# Side-chain swaps in a minibinder against RsfS

The target is the ribosomal silencing factor RsfS from an Acidobacteriota bacterium.

Target sequence: MKMDTLKLALKSADDKKAHDCVALDISGIASFASRFLIVTGDSSRQNQAIADEIEKTLAGAGVRPEHVEGYRNAEWILLDYGDLVVHIFSRTARTYYDLERLWRDGRRLDVERLLADPAPGAAGQGARTAGGSGRKSAPGQG

Starting binder sequence: MSDFEKLMKEVKEYLENYKGDDEEELVKFINSMIEKAKKKLPEGIFQIFVELVMYLASIALNR

Predicted structure:
């Protein structure tokens, strides 16, 4: 669940052209969550679009945020999914708060690999797999 | 600016100016920020705030 939620959120952010995406495994250093996803948009409108796409994609997988902070101003939007916390920053706020540096003791996950290995749960639901480029929901998922 | 962002900014500004030899004042500051956050933030966001602030403080204490 946690890795699937992270992959879906990351894919959604990438689809909306988020940049400087960092995924952290913080399960060894924090008790409230296992994963951070930190991304950056170029405007408050793009940050809202990133948040909207993440919420839409995860809702399709049956996952809703417990809390959302900062959506209106969109300099720092926080999406609290419990075990996953998503941080969507403006460039200025990203530099100022530097959260990925503060969590250096956490393990950085390979964002390129996560994007290349789509979430099995979401990909297997319904006929929605538009990215099903010759790969149906047969392999590995039953 | 959301209440969460405002509170995090206050913490960040204090820690940026922290000289590393005022541990009692650091603890007093952190406790006051936690009390403010408890009053302003939803419970789940408050937990995130506390953990982030405690982590930031631990980094400052190790300088």
């Amino acid at each position: 669940m946690k890795m699937d939620t992270l992959k879906l959120a990351l894919k959604s952010a990438d689809d909306k052209k988020a940049h400087d995406c960092v995924a952290l495994d913080i399960s060894g250093i924090a008790s409230f969550a296992s994963r951070f996803l930190i991304v950056t948009g170029d405007s408050s409108r793009q940050n809202q679009a990133i948040a909207d796409e993440i919420e839409k994609t995860l809702a399709g997988a049956g996952v809703r945020p417990e809390h959302v902070e900062g959506y209106r101003n969109a300099e720092w939007i926080l999406l609290d999914y419990g075990d996953l916390v998503v941080h969507i920053f403006s460039r200025t706020a990203r530099t100022y708060y530097d959260l990925e540096r503060l969590w250096r003791d956490g393990r950085r996950l390979d964002v390129e690999r996560l994007l290349a290995d789509p979430a099995p749960g979401a990909a297997g639901q319904g006929a929605r797999t538009a990215g099903g480029s010759g790969r149906k929901s047969a392999p590995g998922q039953g | 600016m959301s209440d969460f962002e405002k509170l995090m900014k206050e913490v960040k500004e204090y820690l940026e100016n922290y000289k590393g030899d005022d541990e009692e004042e650091l603890v007093k500051f952190i406790n006051s920020m936690i009390e403010k956050a408890k009053k302003k933030l939803p419970e789940g966001i408050f937990q995130i705030f506390v953990e982030l602030v405690m982590y930031l403080a631990s980094i400052a204490l190790n300088r």

All structures and outcomes here are predictions from a structural model, plausible but not verified by measurement.

## 1. S2G+F4H

The binder bearing S2G+F4H is predicted to engage the target less tightly than the parent sequence, meaning the best design so far. In the parent, F4 on the binder's first helix rests against target E69, W76 and L78, while binder S2 only grazes target E69 and G70. The mutant has no reliable placement. A more polar histidine may suit this largely hydrophobic patch poorly, though glycine could also loosen the start of the helix.

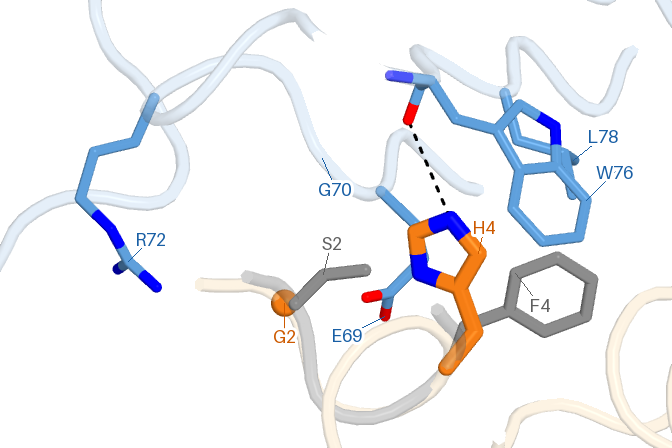
S2G+F4H near target E69, W76 and L78, with old side chains gray, new ones orange and target residues blue. Here and below, any dashes link polar atoms that lie close in one sampled model; some don't hold up in repeat predictions, and the text doesn't count them.

## 2. F46Y+L52S

Against the parent sequence, the predicted binding of F46Y+L52S is judged far better. Both swaps lie in the binder's third helix, where position 46 makes no lasting target contact before or after. Binder L52 sat against target F36 and W103, whereas serine just brushes target W76, L99 and L102.

The binder shifts: its S2 gains a hydrogen bond to target E69, and its I45 trades target H67 for L78. The smaller residue at 52 may let the helix settle differently, but neither swap is tested alone. This mutant becomes the parent.

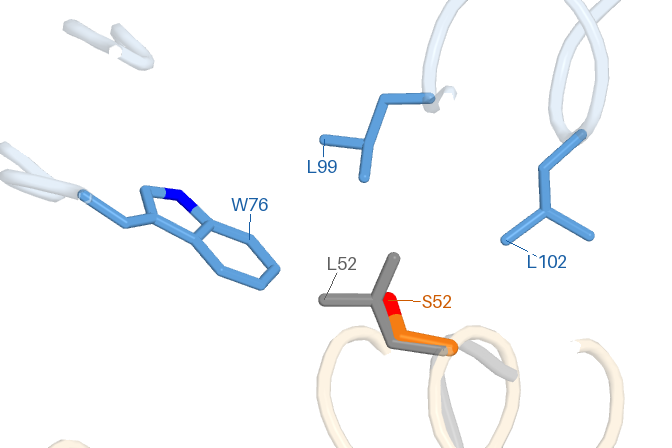
L52S near target W76, L99 and L102, with the old binder laid onto the new pose.

## 3. P42R+I45T

Once P42R+I45T is introduced, the modelled interaction weakens sharply. In the loop before the binder's third helix, R42 keeps proline's contact with target H67 and adds a salt bridge to target E66. However, binder I45 lay against target E69, L78 and D80, which threonine hardly reaches. The new charge pair apparently cannot make up for the lost packing, and the parent stays.

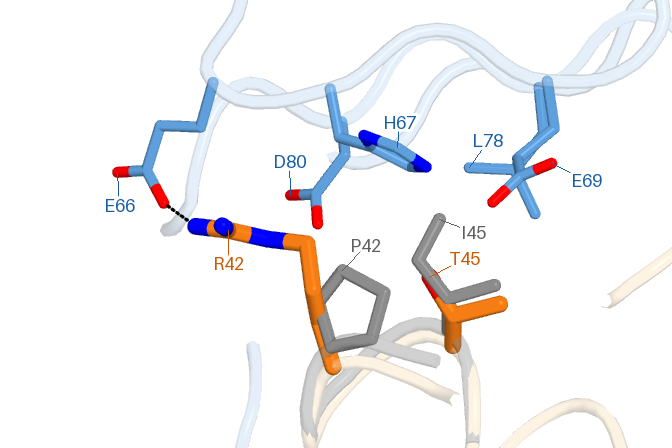
P42R+I45T beside target E66, H67, E69, L78 and D80.

## 4. P42R+Q47K

Predicted binding is greatly diminished by P42R+Q47K. The parent sets P42 against target H67 and Q47 against target F32, but the model cannot place the mutant with confidence. Losing proline's rigidity or putting a charge beside the aromatic ring could each contribute.

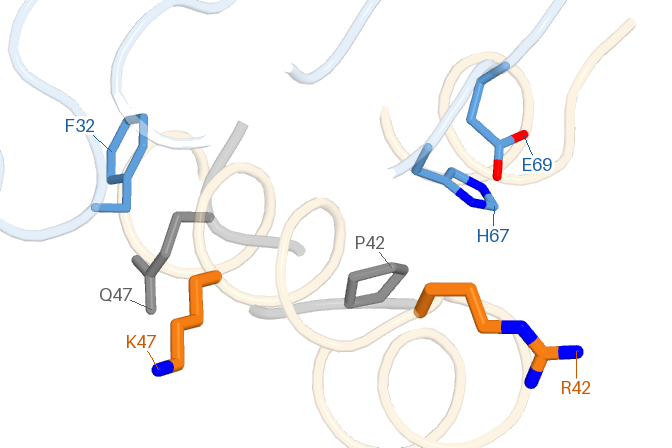
P42R+Q47K near target F32, H67 and E69.

## 5. F4Y+L15N+Y55F

With F4Y+L15N+Y55F, computed binding weakens greatly and no dependable pose emerges. Binder Y55 had hydrogen-bonded to target D98, which phenylalanine cannot do. F4Y adds a hydroxyl near target W76 and L78, and L15N makes a residue at the edge of target Y96 polar, possibly unsettling the binder's own helices. Their effects cannot be separated.

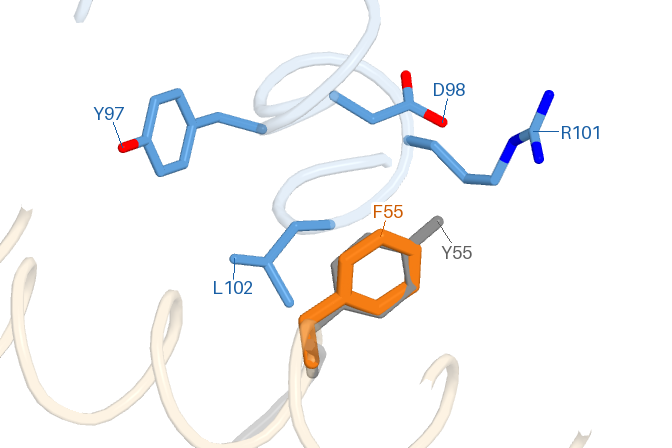
Y55F near target D98 and L102, with the mutant laid onto the parent's pose.

## 6. F4R+M8W

For F4R+M8W, predicted binding deteriorates severely, leaving the pose uncertain. Binder F4 and M8 flank target W76 in the parent, with M8 also meeting target Y97. Arginine could in principle pair with target E69, but it gives up a hydrophobic ring, and tryptophan may be too bulky at position 8.

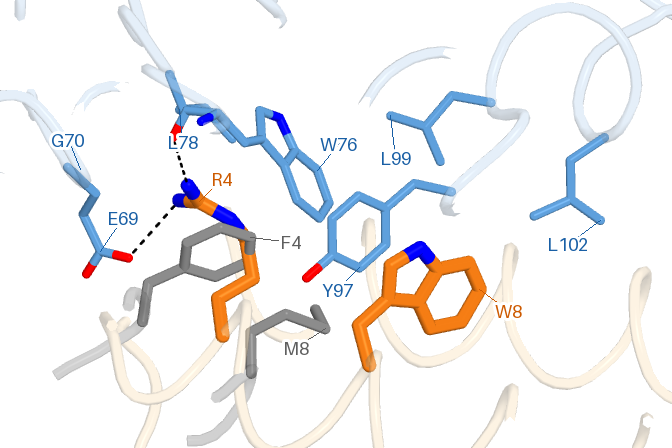
F4R+M8W around target E69, W76, L78 and Y97.

## 7. E5L+I48R+Y55L

The binder bearing E5L+I48R+Y55L is expected to hold the target far less tightly than the parent does. Binder I48 had nestled among target F32, F36, W76, L78, V85 and H87, a mostly nonpolar pocket likely to resist a buried charge. The leucines also remove the groups that hydrogen-bonded binder E5 to target N73 and binder Y55 to target D98. With no trustworthy pose, I48R is only a suspect.

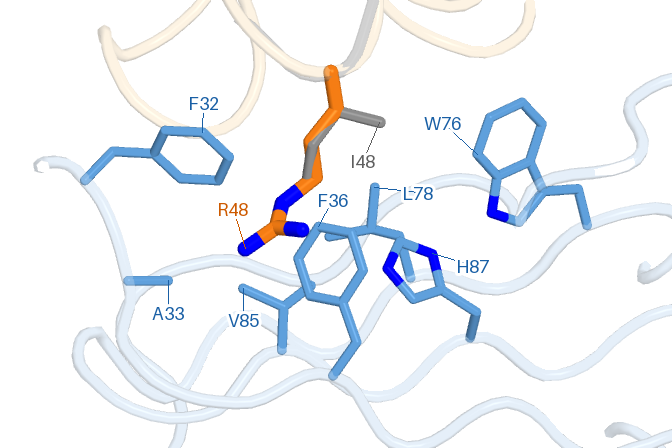
I48R among target F32, F36, W76, L78 and V85, with the mutant laid onto the parent's pose.

## 8. K40I+E51V+S52P

Compared with the parent, K40I+E51V+S52P is judged far worse in predicted binding, and its placement is unresolved. Binder K40, in the second helix, has no persistent target contact. Valine shortens the side chain with which binder E51 reached target W103, and proline at 52 probably distorts the third helix where it faces the target.

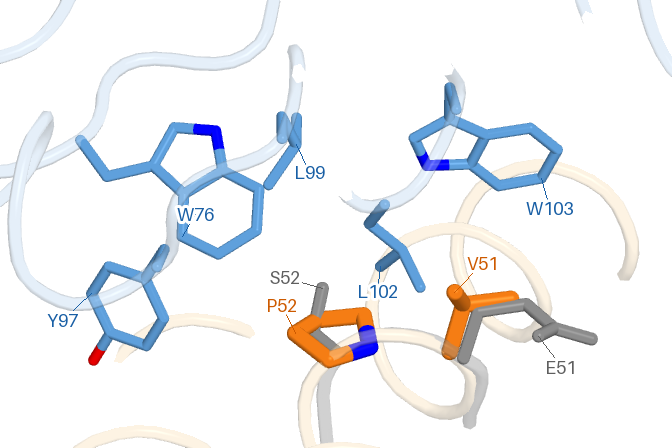
E51V+S52P near target L99, L102 and W103, with the mutant laid onto the parent's pose.

## 9. F4Y+K12M+E51S

Once F4Y+K12M+E51S is introduced, the computed interaction weakens greatly and the model finds no convincing arrangement. Binder F4 again gains a hydroxyl, K12 loses its charge beside target Y96, and E51 shrinks to a serine probably too short to reach target W103. Any of these could matter.

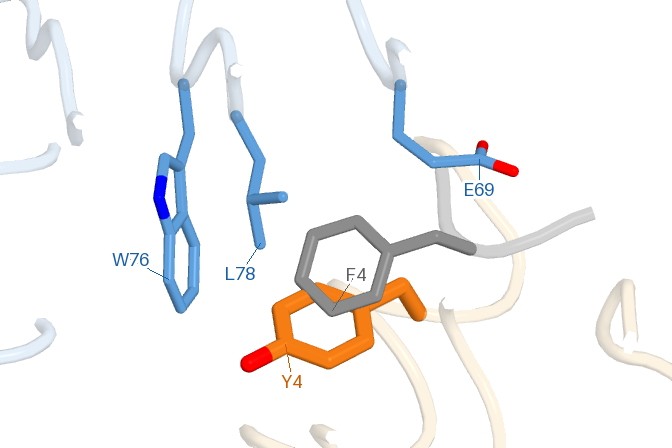
F4Y beside target E69, W76 and L78.

## 10. M1R+G44Q

Modelled binding is diminished by M1R+G44Q. Binder M1 had no regular partner, and arginine only skims target N73. Where binder G44 grazed target F32, glutamine lies against target F32, D80, G82 and V85, hydrogen-bonding to D80 and the G82 backbone.

Despite these and other gains, binder I48 loses target F36 and W76, and binder E5 loses target G70. The added bulk may lever I48 partly out of its pocket, so the extra contacts bring no net benefit. The parent is retained.

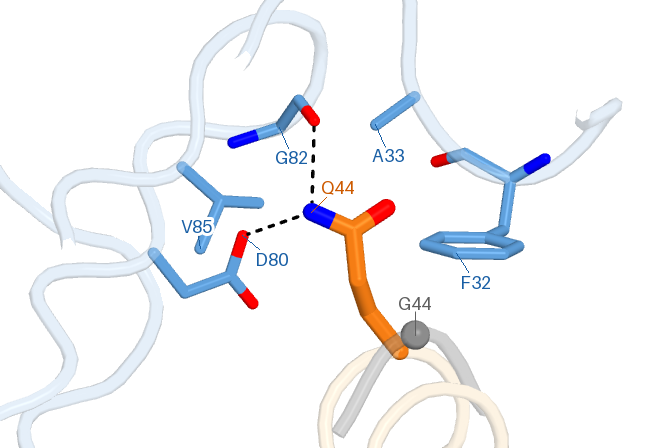
G44Q beside target F32, D80, G82 and V85.

## 11. M1I+K12R+P42M

With M1I+K12R+P42M, predicted binding falls steeply and the pose is in doubt. Binder position 1 had no stable contact, K12R keeps the charge next to target Y96, and P42M frees the loop beside target H67. The old contacts do not explain so large a drop.

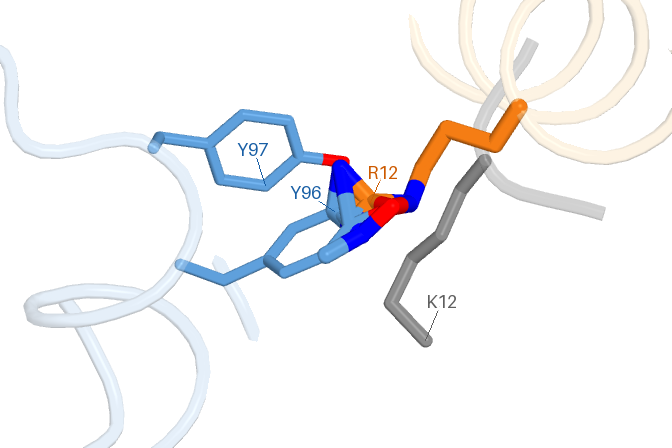
K12R next to target Y96 and Y97.

## 12. G44Y+Y55E

For G44Y+Y55E, computed binding deteriorates badly, with no credible pose. Tyrosine at binder position 44 may crowd target F32. Glutamate at 55 removes a ring from target L102 and could repel target D98, the former hydrogen-bond partner.

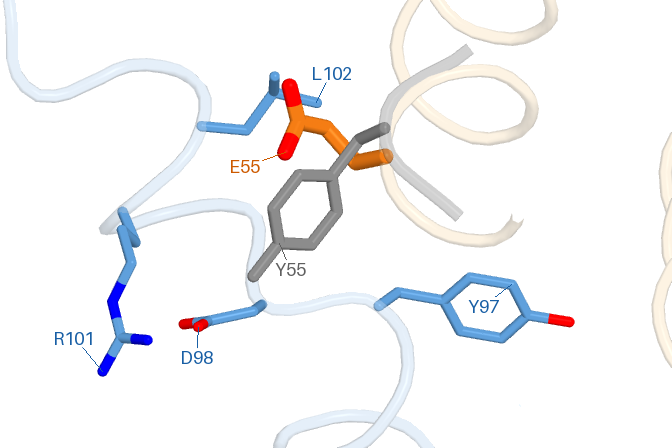
Y55E near target D98 and L102, with the mutant laid onto the parent's pose.

## 13. P42R+I45T+Y55R

The binder bearing P42R+I45T+Y55R is predicted to engage the target more tightly than the parent does. Mutant 3 differs only in lacking Y55R, so that swap accounts for the turnaround in this background. Binder R55 gives up tyrosine's bond to target D98, stretches along target L102 and W103, and hydrogen-bonds to the backbones of target I29 and L102. Arginine's long stem and hydrogen-donating tip seem well matched to nonpolar side chains bordered by backbone carbonyls.

The pose shifts. Binder R42 hydrogen-bonds to target H67 and the E66 backbone, T45 retains only target E69, and K12 gains a bond to the target Y96 backbone, although I48 loses target F36. All three swaps carry forward.

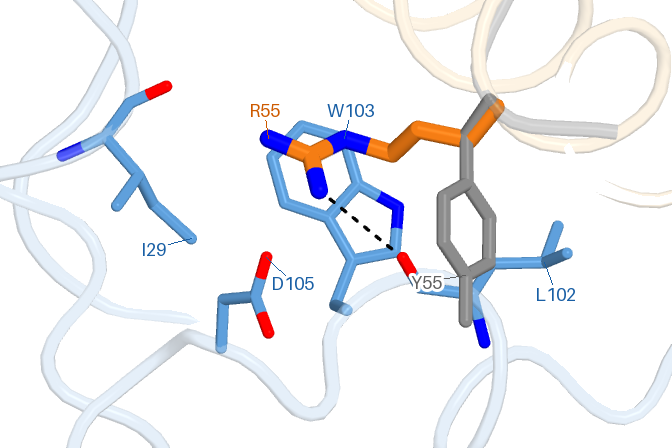
Y55R near target I29, L102, W103 and D105, with the old binder laid onto the new pose.

## 14. F4Q+I59Q

Against the new parent, the modelled binding of F4Q+I59Q is judged far worse, and the mutant cannot be placed reliably. Glutamine replaces both the binder's ring against target E69, W76 and L78 and an isoleucine that lightly met target R101, L102 and R104. The more extensive contact at position 4 makes it the likelier source of the loss.

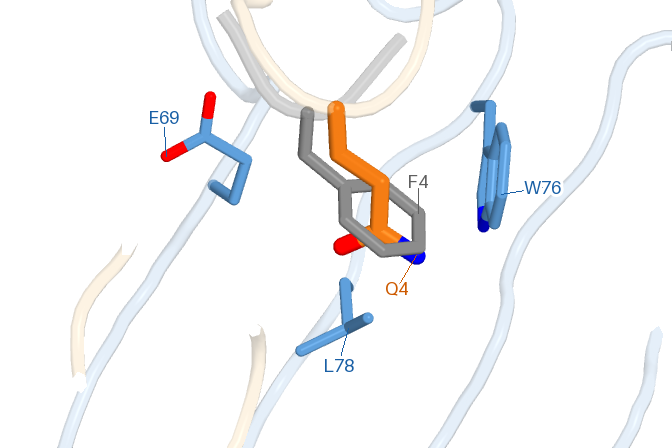
F4Q beside target E69, W76 and L78.

## 15. M8F+E16D

Once M8F+E16D is introduced, the predicted interaction strengthens. Binder F8 meets target W76 and Y97 as methionine did, perhaps fitting better as a rigid ring between aromatics. The shorter binder D16 loses glutamate's hydrogen bond to target Y96. Elsewhere, binder K9 gains contact with target Y97, and binder E51 hydrogen-bonds to the side chain and backbone of target S31. The swaps are not tested separately, and both enter the parent.

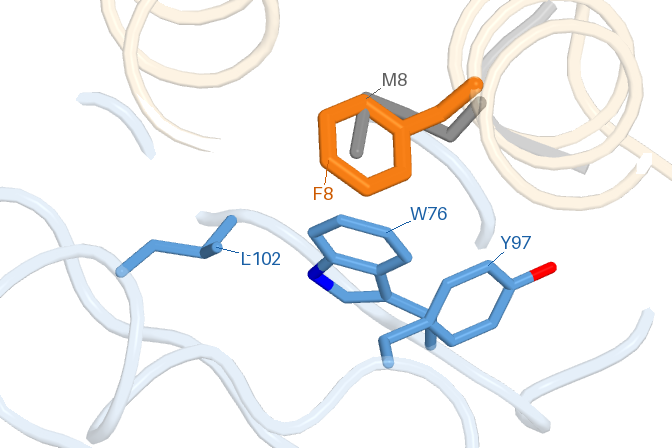
M8F beside target W76, Y97 and L102.

## 16. E5L+E13D

Computed binding is diminished by E5L+E13D. Binder E5 touched target W76 and Y97 and hydrogen-bonded to Y97, while leucine keeps only W76. Binder D13 forms a hydrogen bond to target Y96, which E13 only brushed, but this apparently does not offset the loss. The parent is unchanged.

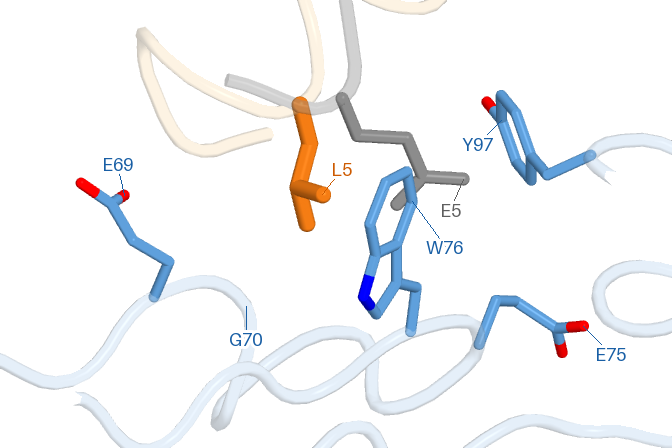
E5L near target E69, W76 and Y97.

## What the predictions favor

The best design is mutant 15, carrying M8F+E16D+P42R+I45T+F46Y+L52S+Y55R. It has a confidently modelled interface and is predicted to bind far better than the starting sequence.

Final binder sequence: MSDFEKLFKEVKEYLDNYKGDDEEELVKFINSMIEKAKKKLREGTYQIFVESVMRLASIALNR

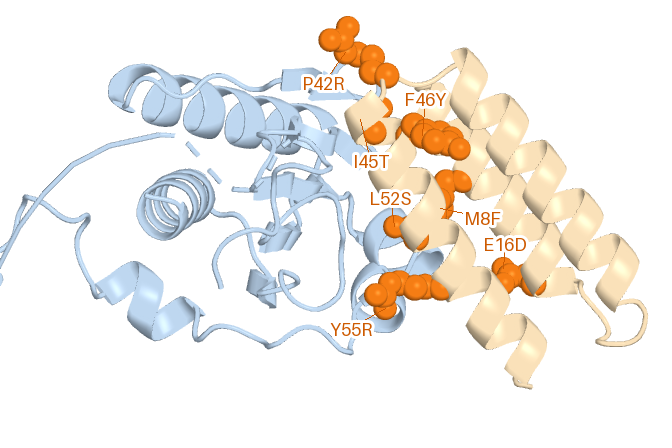
The final complex, with the target pale blue, the binder pale orange and side chains that differ from the start as orange spheres.

On the binder's first helix, the predictions favor phenylalanines at 4 and 8, covering target W76, L78 and Y97. Binder E5 and K12 add hydrogen bonds to target Y97 and the Y96 backbone.

On the third helix, they favor hydrophobic I48 against target F32, L78 and V85, with E51 bonding to target S31. A small serine fits at 52, where it finally hydrogen-bonds to target W103. Arginine at 55 reaches the backbones of target I29 and L102, while binder L56 and I59 cover target L102 and R101. Binder R42 and T45 are supported only alongside R55.

The predictions argue against replacing binder F4 with more polar residues, or introducing bulk at 44, charge at 48, proline at 52 or an acid at 55. Each was tried only alongside other swaps, so these cautions remain inferences.